# Reading a minibinder interface on a Kribbella recombinase family protein

Target, a recombinase family protein from Kribbella (possibly a single domain of it): MENNERITLAVGTRAVCGYLRKAFLMTSSEVDELRRSILDCAASQELTVDAIYEEELDRASDQLVECIGALIGADQPVLIIPSLLHFAGFGNPLEVRRDFQTQGIHVLVAQDSRPRS

Starting binder, 70 residues: QSFLALILLIKASKRGFSKEELKEKIEEMLKEYGEEGKEWFKEAFKFLEGAKIDEELKEYVKFAKEVVLN

This is the structural model for those sequences.
Amino acid sequence: MENNERITLAVGTRAVCGYLRKAFLMTSSEVDELRRSILDCAASQELTVDAIYEEELDRASDQLVECIGALIGADQPVLIIPSLLHFAGFGNPLEVRRDFQTQGIHVLVAQDSRPRS
Amino acid sequence: QSFLALILLIKASKRGFSKEELKEKIEEMLKEYGEEGKEWFKEAFKFLEGAKIDEELKEYVKFAKEVVLN
Repeated sequence: MENNERITLAVGTRAVCGYLRKAFLMTSSEVDELRRSILDCAASQELTVDAIYEEELDRASDQLVECIGALIGADQPVLIIPSLLHFAGFGNPLEVRRDFQTQGIHVLVAQDSRPRS
Repeated sequence: QSFLALILLIKASKRGFSKEELKEKIEEMLKEYGEEGKEWFKEAFKFLEGAKIDEELKEYVKFAKEVVLN
């Protein structure tokens, strides 16, 4: 019902962006599930996603650069990823998350907001 | 690995840091993190050179390289 993550919900200039990396052999249905998880996570926080940046496995990180640029332009940026695995290509995902948050970008992990079964 | 250098460069371009401001922030990171900080900037340069970035960010990267690598 309620998630345990604390985010600042200040009204004002906000950018809510999703980021995902497509894995090798991932089907279009699986990508749709990732998109839906980001949208559902945002909805649970009463946020509206401005854009979802989708990286191809075999490409440079063009979408991550664009995503960071969009987030830095706002006062209350929120980045939503489906799971920490989407940071795994960049090193330790927890350190990557910490780096974003140190810079004022609040990171939500959609996997953590899933209903318990 | 760390995204701190990458985020700094993108922020500098987005917020229009002066050359003096960017140099100061780079030097603060190099002083605090030493050789690891330098490696983070090298990784950020490689990352951005592999991506499609606008002219403004390219100019910030060029300047940052002079500060870090010289």

The site was mostly helical. One stretch of the target presented S61, D62, L64, V65, I68, G69 and I72, another presented V96, D99, F100 and Q103, and a loop contributed F90. The binder met this surface with helix 1, helix 3 and a loop.

All structures and binding outcomes here were computed, and none was measured. Each variant was compared with the parent, the best design so far, and its substitutions were carried forward only if it improved on that parent.

## Helix 1 and the loop after helix 3

The first variant was F3W + I7R. Binder F3 lay against target L64, F90, V96 and F100, with a backbone hydrogen bond to D99, while I7 touched F100 and Q103. The predicted call: far worse. No reliable bound arrangement emerged. Extra bulk and a charge beside this hydrophobic patch were both plausible causes.

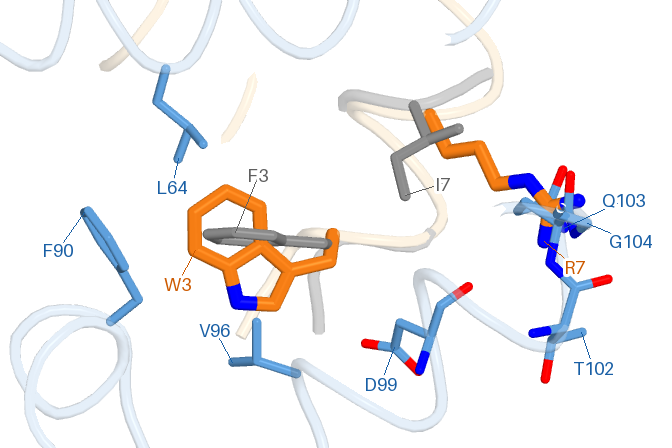
F3W + I7R laid onto the parent's pose near target L64, F90, V96, D99 and Q103, with old side chains gray, new ones orange and target residues blue. Throughout, dashed lines are the polar contacts of just the one model drawn; the text goes by what most predictions agree on, which may be fewer bonds.

In K14L + A51I, the original lysine touched target G69 and I72, and the alanine touched D62. With both applied, modelled binding weakened. L14 kept the same partners, but I51 moved to S61 and V65, and binder K52 lost its backbone hydrogen bond to D62. The larger residue may have displaced the loop, though neither change was tested alone.

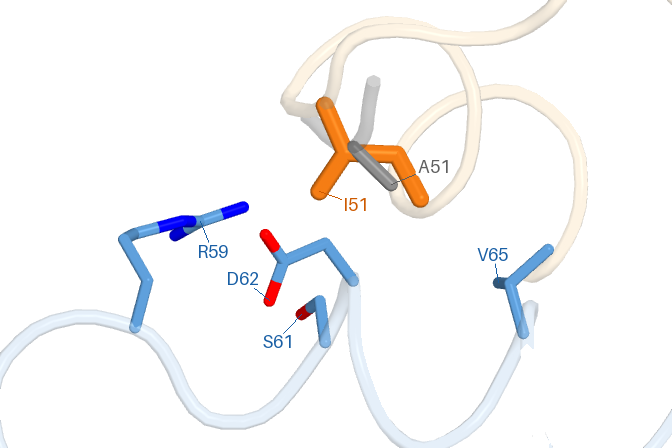
A51I beside target S61, D62 and V65.

I10L altered a residue resting on target V65, I68 and I72. The predicted verdict was an impaired binder. Leucine reached only I68, suggesting that moving the side chain's branch point cost contact without supplying anything in return.

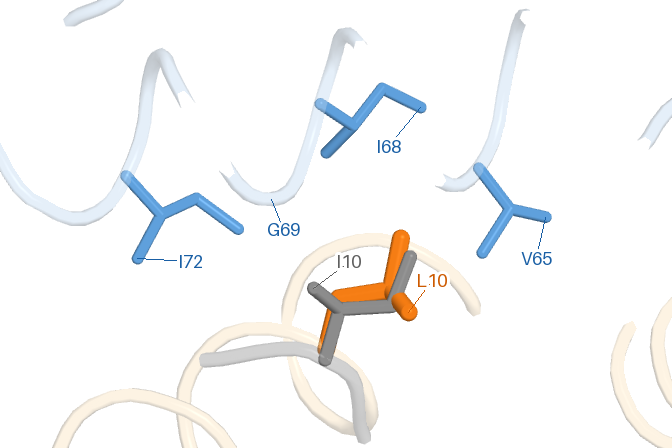
I10L beside target V65, I68 and I72.

F3I replaced the ring lying among target L64, F90, V96 and F100. It was a predicted improvement and entered the parent. I3 touched just D99 and F100, and hydrogen bonds to D99 and Q103 disappeared, but binder L6 now reached I68. Perhaps the smaller hydrophobic residue let helix 1 settle more comfortably.

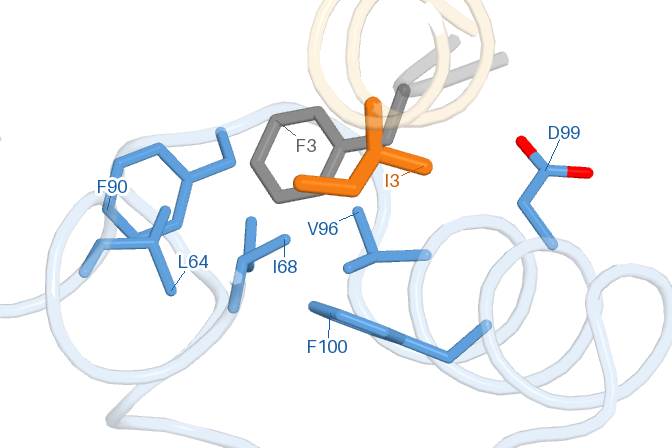
F3I among target L64, I68, F90, V96, D99 and F100.

L4M + R15E changed a leucine touching target D99 and Q103 and an arginine hydrogen-bonded to the backbone of I72. The modelled interface became weaker. M4 retained only D99, and E15 merely grazed I72. Glutamate cannot donate arginine's hydrogen bond, but either loss could have mattered.

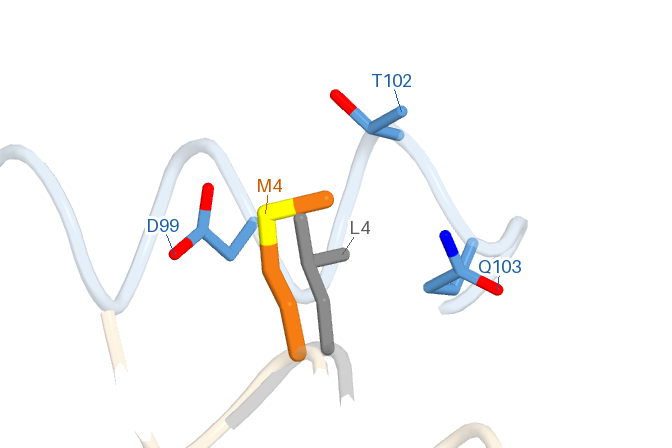
L4M beside target D99, T102 and Q103.

## Helices 3 and 4

E66K reversed a charge on binder helix 4, where the glutamate had no steady target contact. The predictions gave reason to expect much the same binding. Lysine found no lasting partner either, which probably explained the indifference.

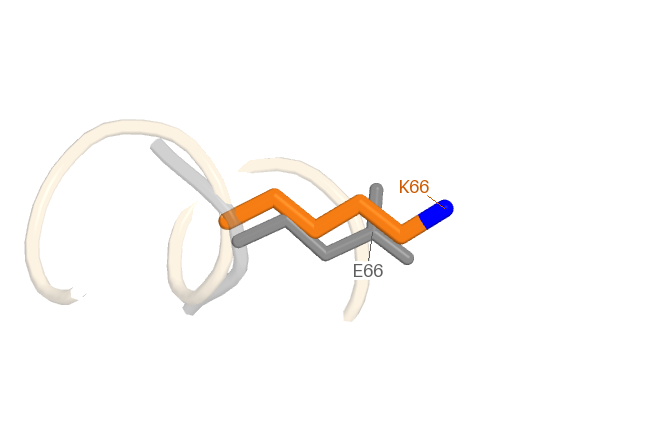
E66K, with no target residue close enough to draw.

F47M + E66K paired that reversal with a change on helix 3, where F47 touched target F90 and made a backbone hydrogen bond to S61. The computed call was better, and both substitutions joined the parent. M47 lay against S61 and F90, binder L6 gained L64, and L48 gained V65. Since E66K alone had been neutral, methionine probably deserved the credit, its flexibility perhaps letting neighboring residues fit more closely.

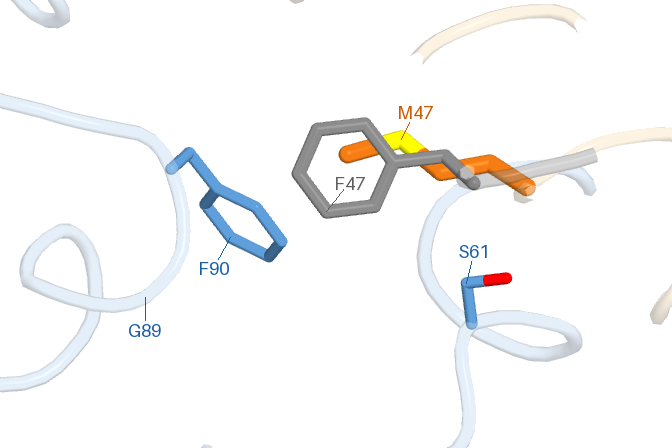
F47M beside target S61, G89 and F90.

## Along the face of helix 1

S2I replaced a serine that only brushed target F90. Binding was predicted to weaken. Isoleucine brushed F90 just as lightly, so the contacts did not explain the result.

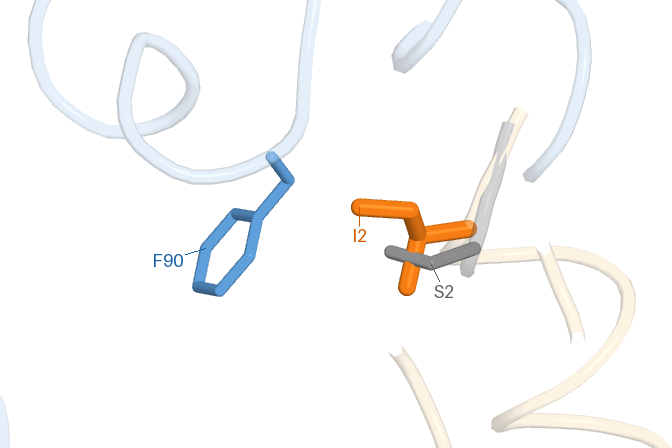
S2I beside target F90.

I3R altered the isoleucine now seated against target V96, D99 and F100. The computed verdict was a severely impaired binder, and no trustworthy complex was found. Despite the nearby aspartate, a long, charged side chain was probably too costly to bury among hydrophobic residues.

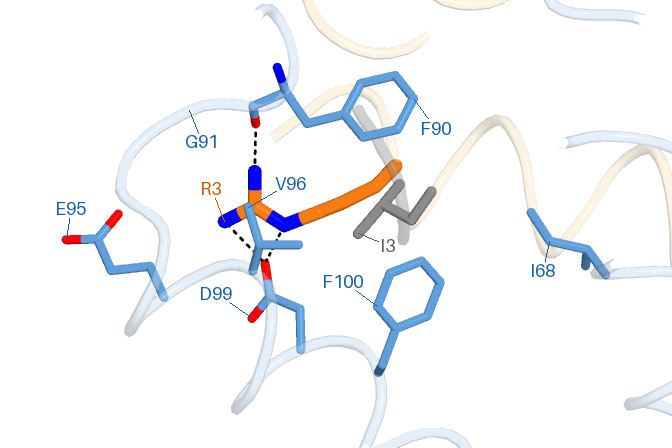
I3R near target F90, E95, V96, D99 and F100.

K14R exchanged the lysine lying across target G69 and I72. This was a neutral change for predicted binding. Arginine kept both contacts and added a salt bridge to the target's E66 and a hydrogen bond to the G69 backbone. Such bonds compete with water, which may explain why they brought no gain.

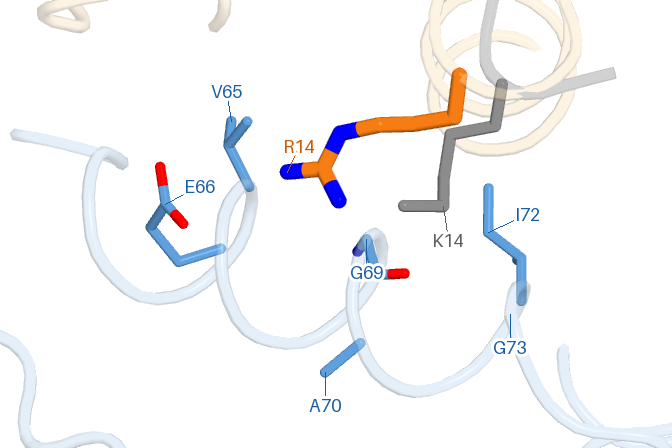
K14R beside target E66, G69 and I72.

I10Q put a polar residue where isoleucine touched target V65, I68 and I72. The modelled interface was neither stronger nor weaker. Glutamine kept I68 and hydrogen-bonded to the V65 backbone, while binder K11 bonded to the Q103 backbone and nearby contacts shifted. These bonds may have supplied the compensation that leucine lacked.

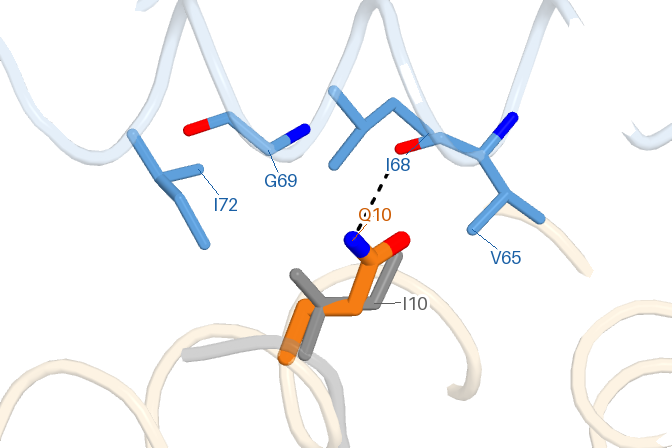
I10Q beside target V65, I68 and I72.

In L4Y + M47V, the leucine had touched target D99 and Q103, and the methionine S61 and F90. There was reason to expect weaker binding. Y4 added T102, but V47 lost F90 and only skimmed S61 and V65, and binder L6 lost L64. Valine may have been too short, although tyrosine could also have contributed.

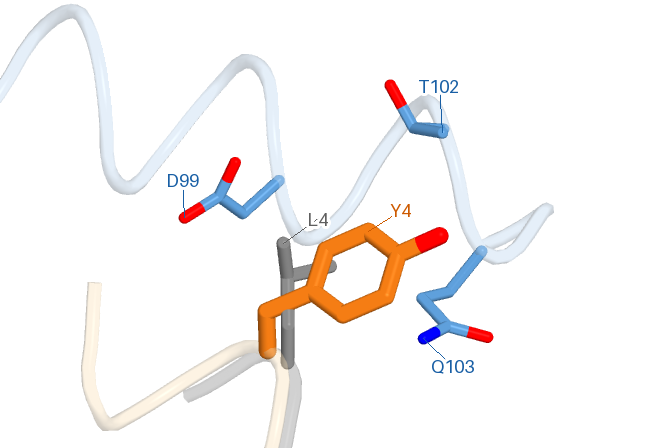
L4Y beside target D99, T102 and Q103.

K11Y replaced a lysine touching target I72. The predicted call: worse. Tyrosine also touched I72, so the contacts offered no explanation.

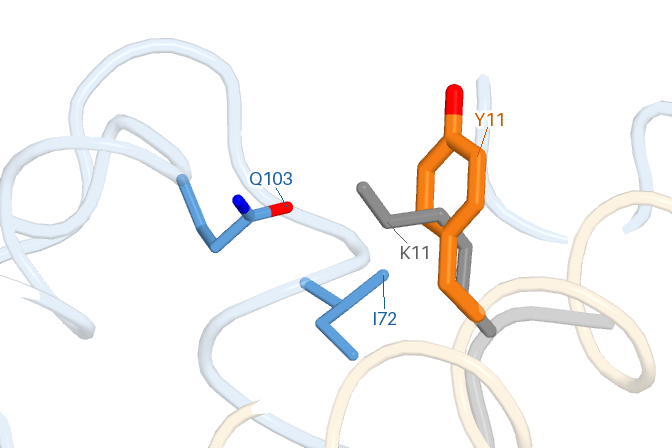
K11Y beside target I72 and Q103.

## The N-terminus and the residues that follow it

Q1S shortened the binder's first residue, which rested against target E95 and D99. Computed binding strengthened, and the parent took up the substitution. S1 hydrogen-bonded to D99 through both backbone and side chain, and binder I3 gained F90. The small hydroxyl-bearing residue seemed to anchor the terminus beside the hydrophobic patch.

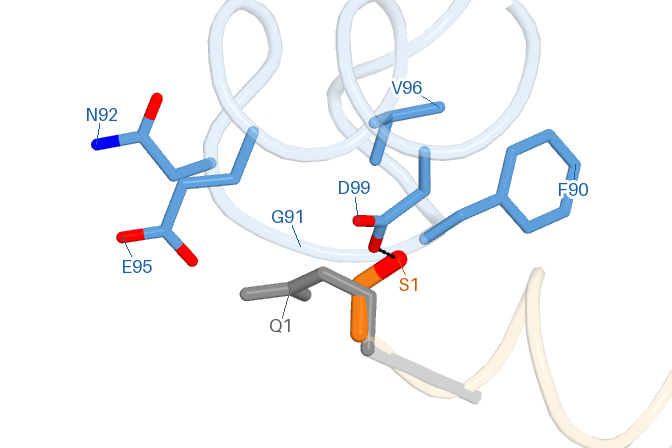
Q1S near target F90, E95, V96 and D99.

K11E reversed the charge of the lysine against target I72. The predicted verdict was an equivalent binder. Glutamate kept that contact, suggesting that the sign of the charge mattered little here and that tyrosine's difficulty may have been its ring.

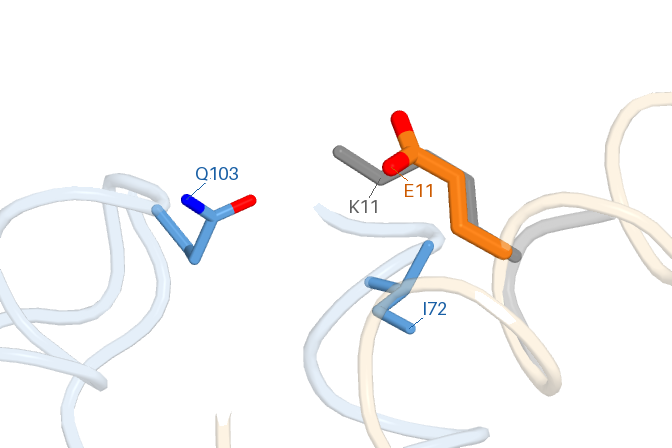
K11E beside target I72 and Q103.

I7L + K11Q changed the isoleucine spanning target I68, F100 and Q103, along with the lysine against I72. The pair was a setback for modelled binding. Both positions kept their partners and binder A51 gained V65, leaving the loss unexplained by contacts. Because position 11 had tolerated glutamate, leucine's shape was the likelier cause, though it was never isolated.

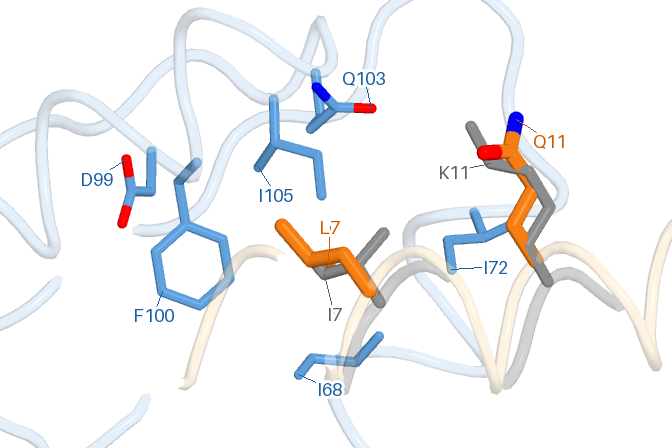
I7L + K11Q near target I68, I72, F100 and Q103.

S2Q + L4F enlarged the serine grazing target F90 and the leucine against D99 and Q103. The computed interface became weaker. Q2 reached F90 and F4 added T102, but binder L6 lost L64. Bulk near the start of helix 1 may have shifted it, through either substitution or both.

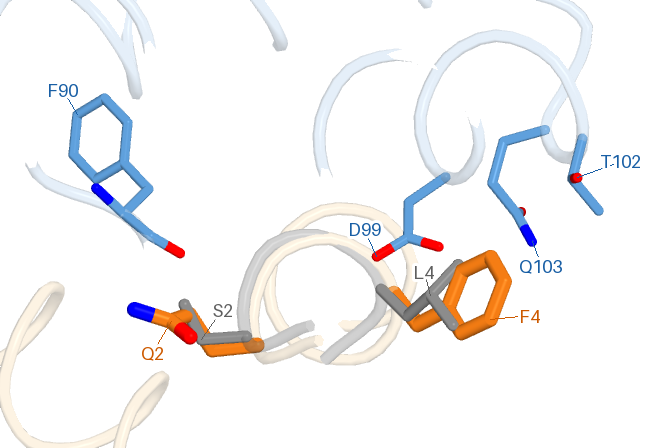
S2Q + L4F near target F90, D99, T102 and Q103.

I3A trimmed the isoleucine nestled among target F90, V96 and F100. The predictions pointed to weaker binding. Alanine kept only F100, and although binder L6 gained F90 and A51 gained S61, the patch was probably left underfilled.

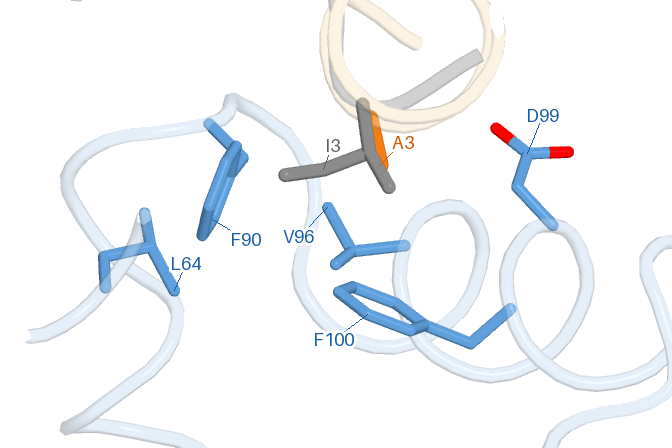
I3A among target F90, V96 and F100.

## What the target wants

The best design carried Q1S + F3I + F47M + E66K. It was predicted to bind far better than the start, with a confidently modelled interface.

Final binder: SSILALILLIKASKRGFSKEELKEKIEEMLKEYGEEGKEWFKEAFKMLEGAKIDEELKEYVKFAKKVVLN

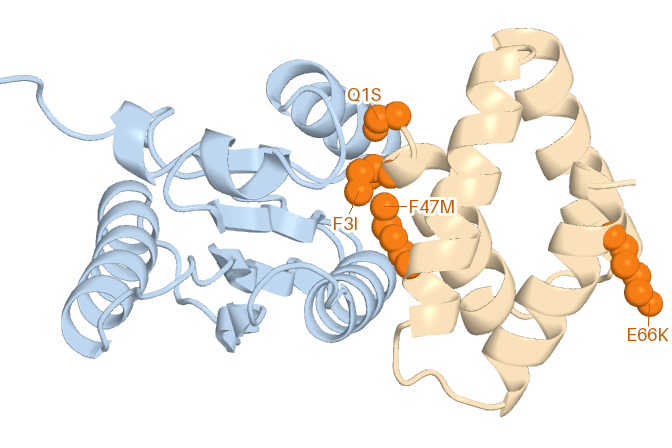
The final complex, with the target pale blue, the binder pale orange and side chains that differ from the start as orange spheres.

The predictions favored a medium-sized hydrophobic residue at binder position 3, with isoleucine fitting target F90, V96 and F100 better than phenylalanine or alanine. Binder L6, I7 and I10 extended this hydrophobic face across target L64, V65, I68, I72 and F100, although position 10 also accepted a hydrogen-bonding glutamine. On helix 3, flexible methionine was favored at position 47 against S61 and F90, with L48 covering V65.

Around that core, the favored design had serine at position 1 bonding to target D99, R15 bonding to the I72 backbone, and a small A51 beside K52's backbone bond to D62. Position 11 tolerated lysine or glutamate, position 14 lysine or arginine, and position 66 either charge.

The predictions argued most strongly against arginine at position 3 and the F3W + I7R pair. They also disfavored isoleucine at 2, leucine at 10 and tyrosine at 11. Every replacement of L4 fared worse, but always alongside another substitution, so keeping leucine there was the cautious choice.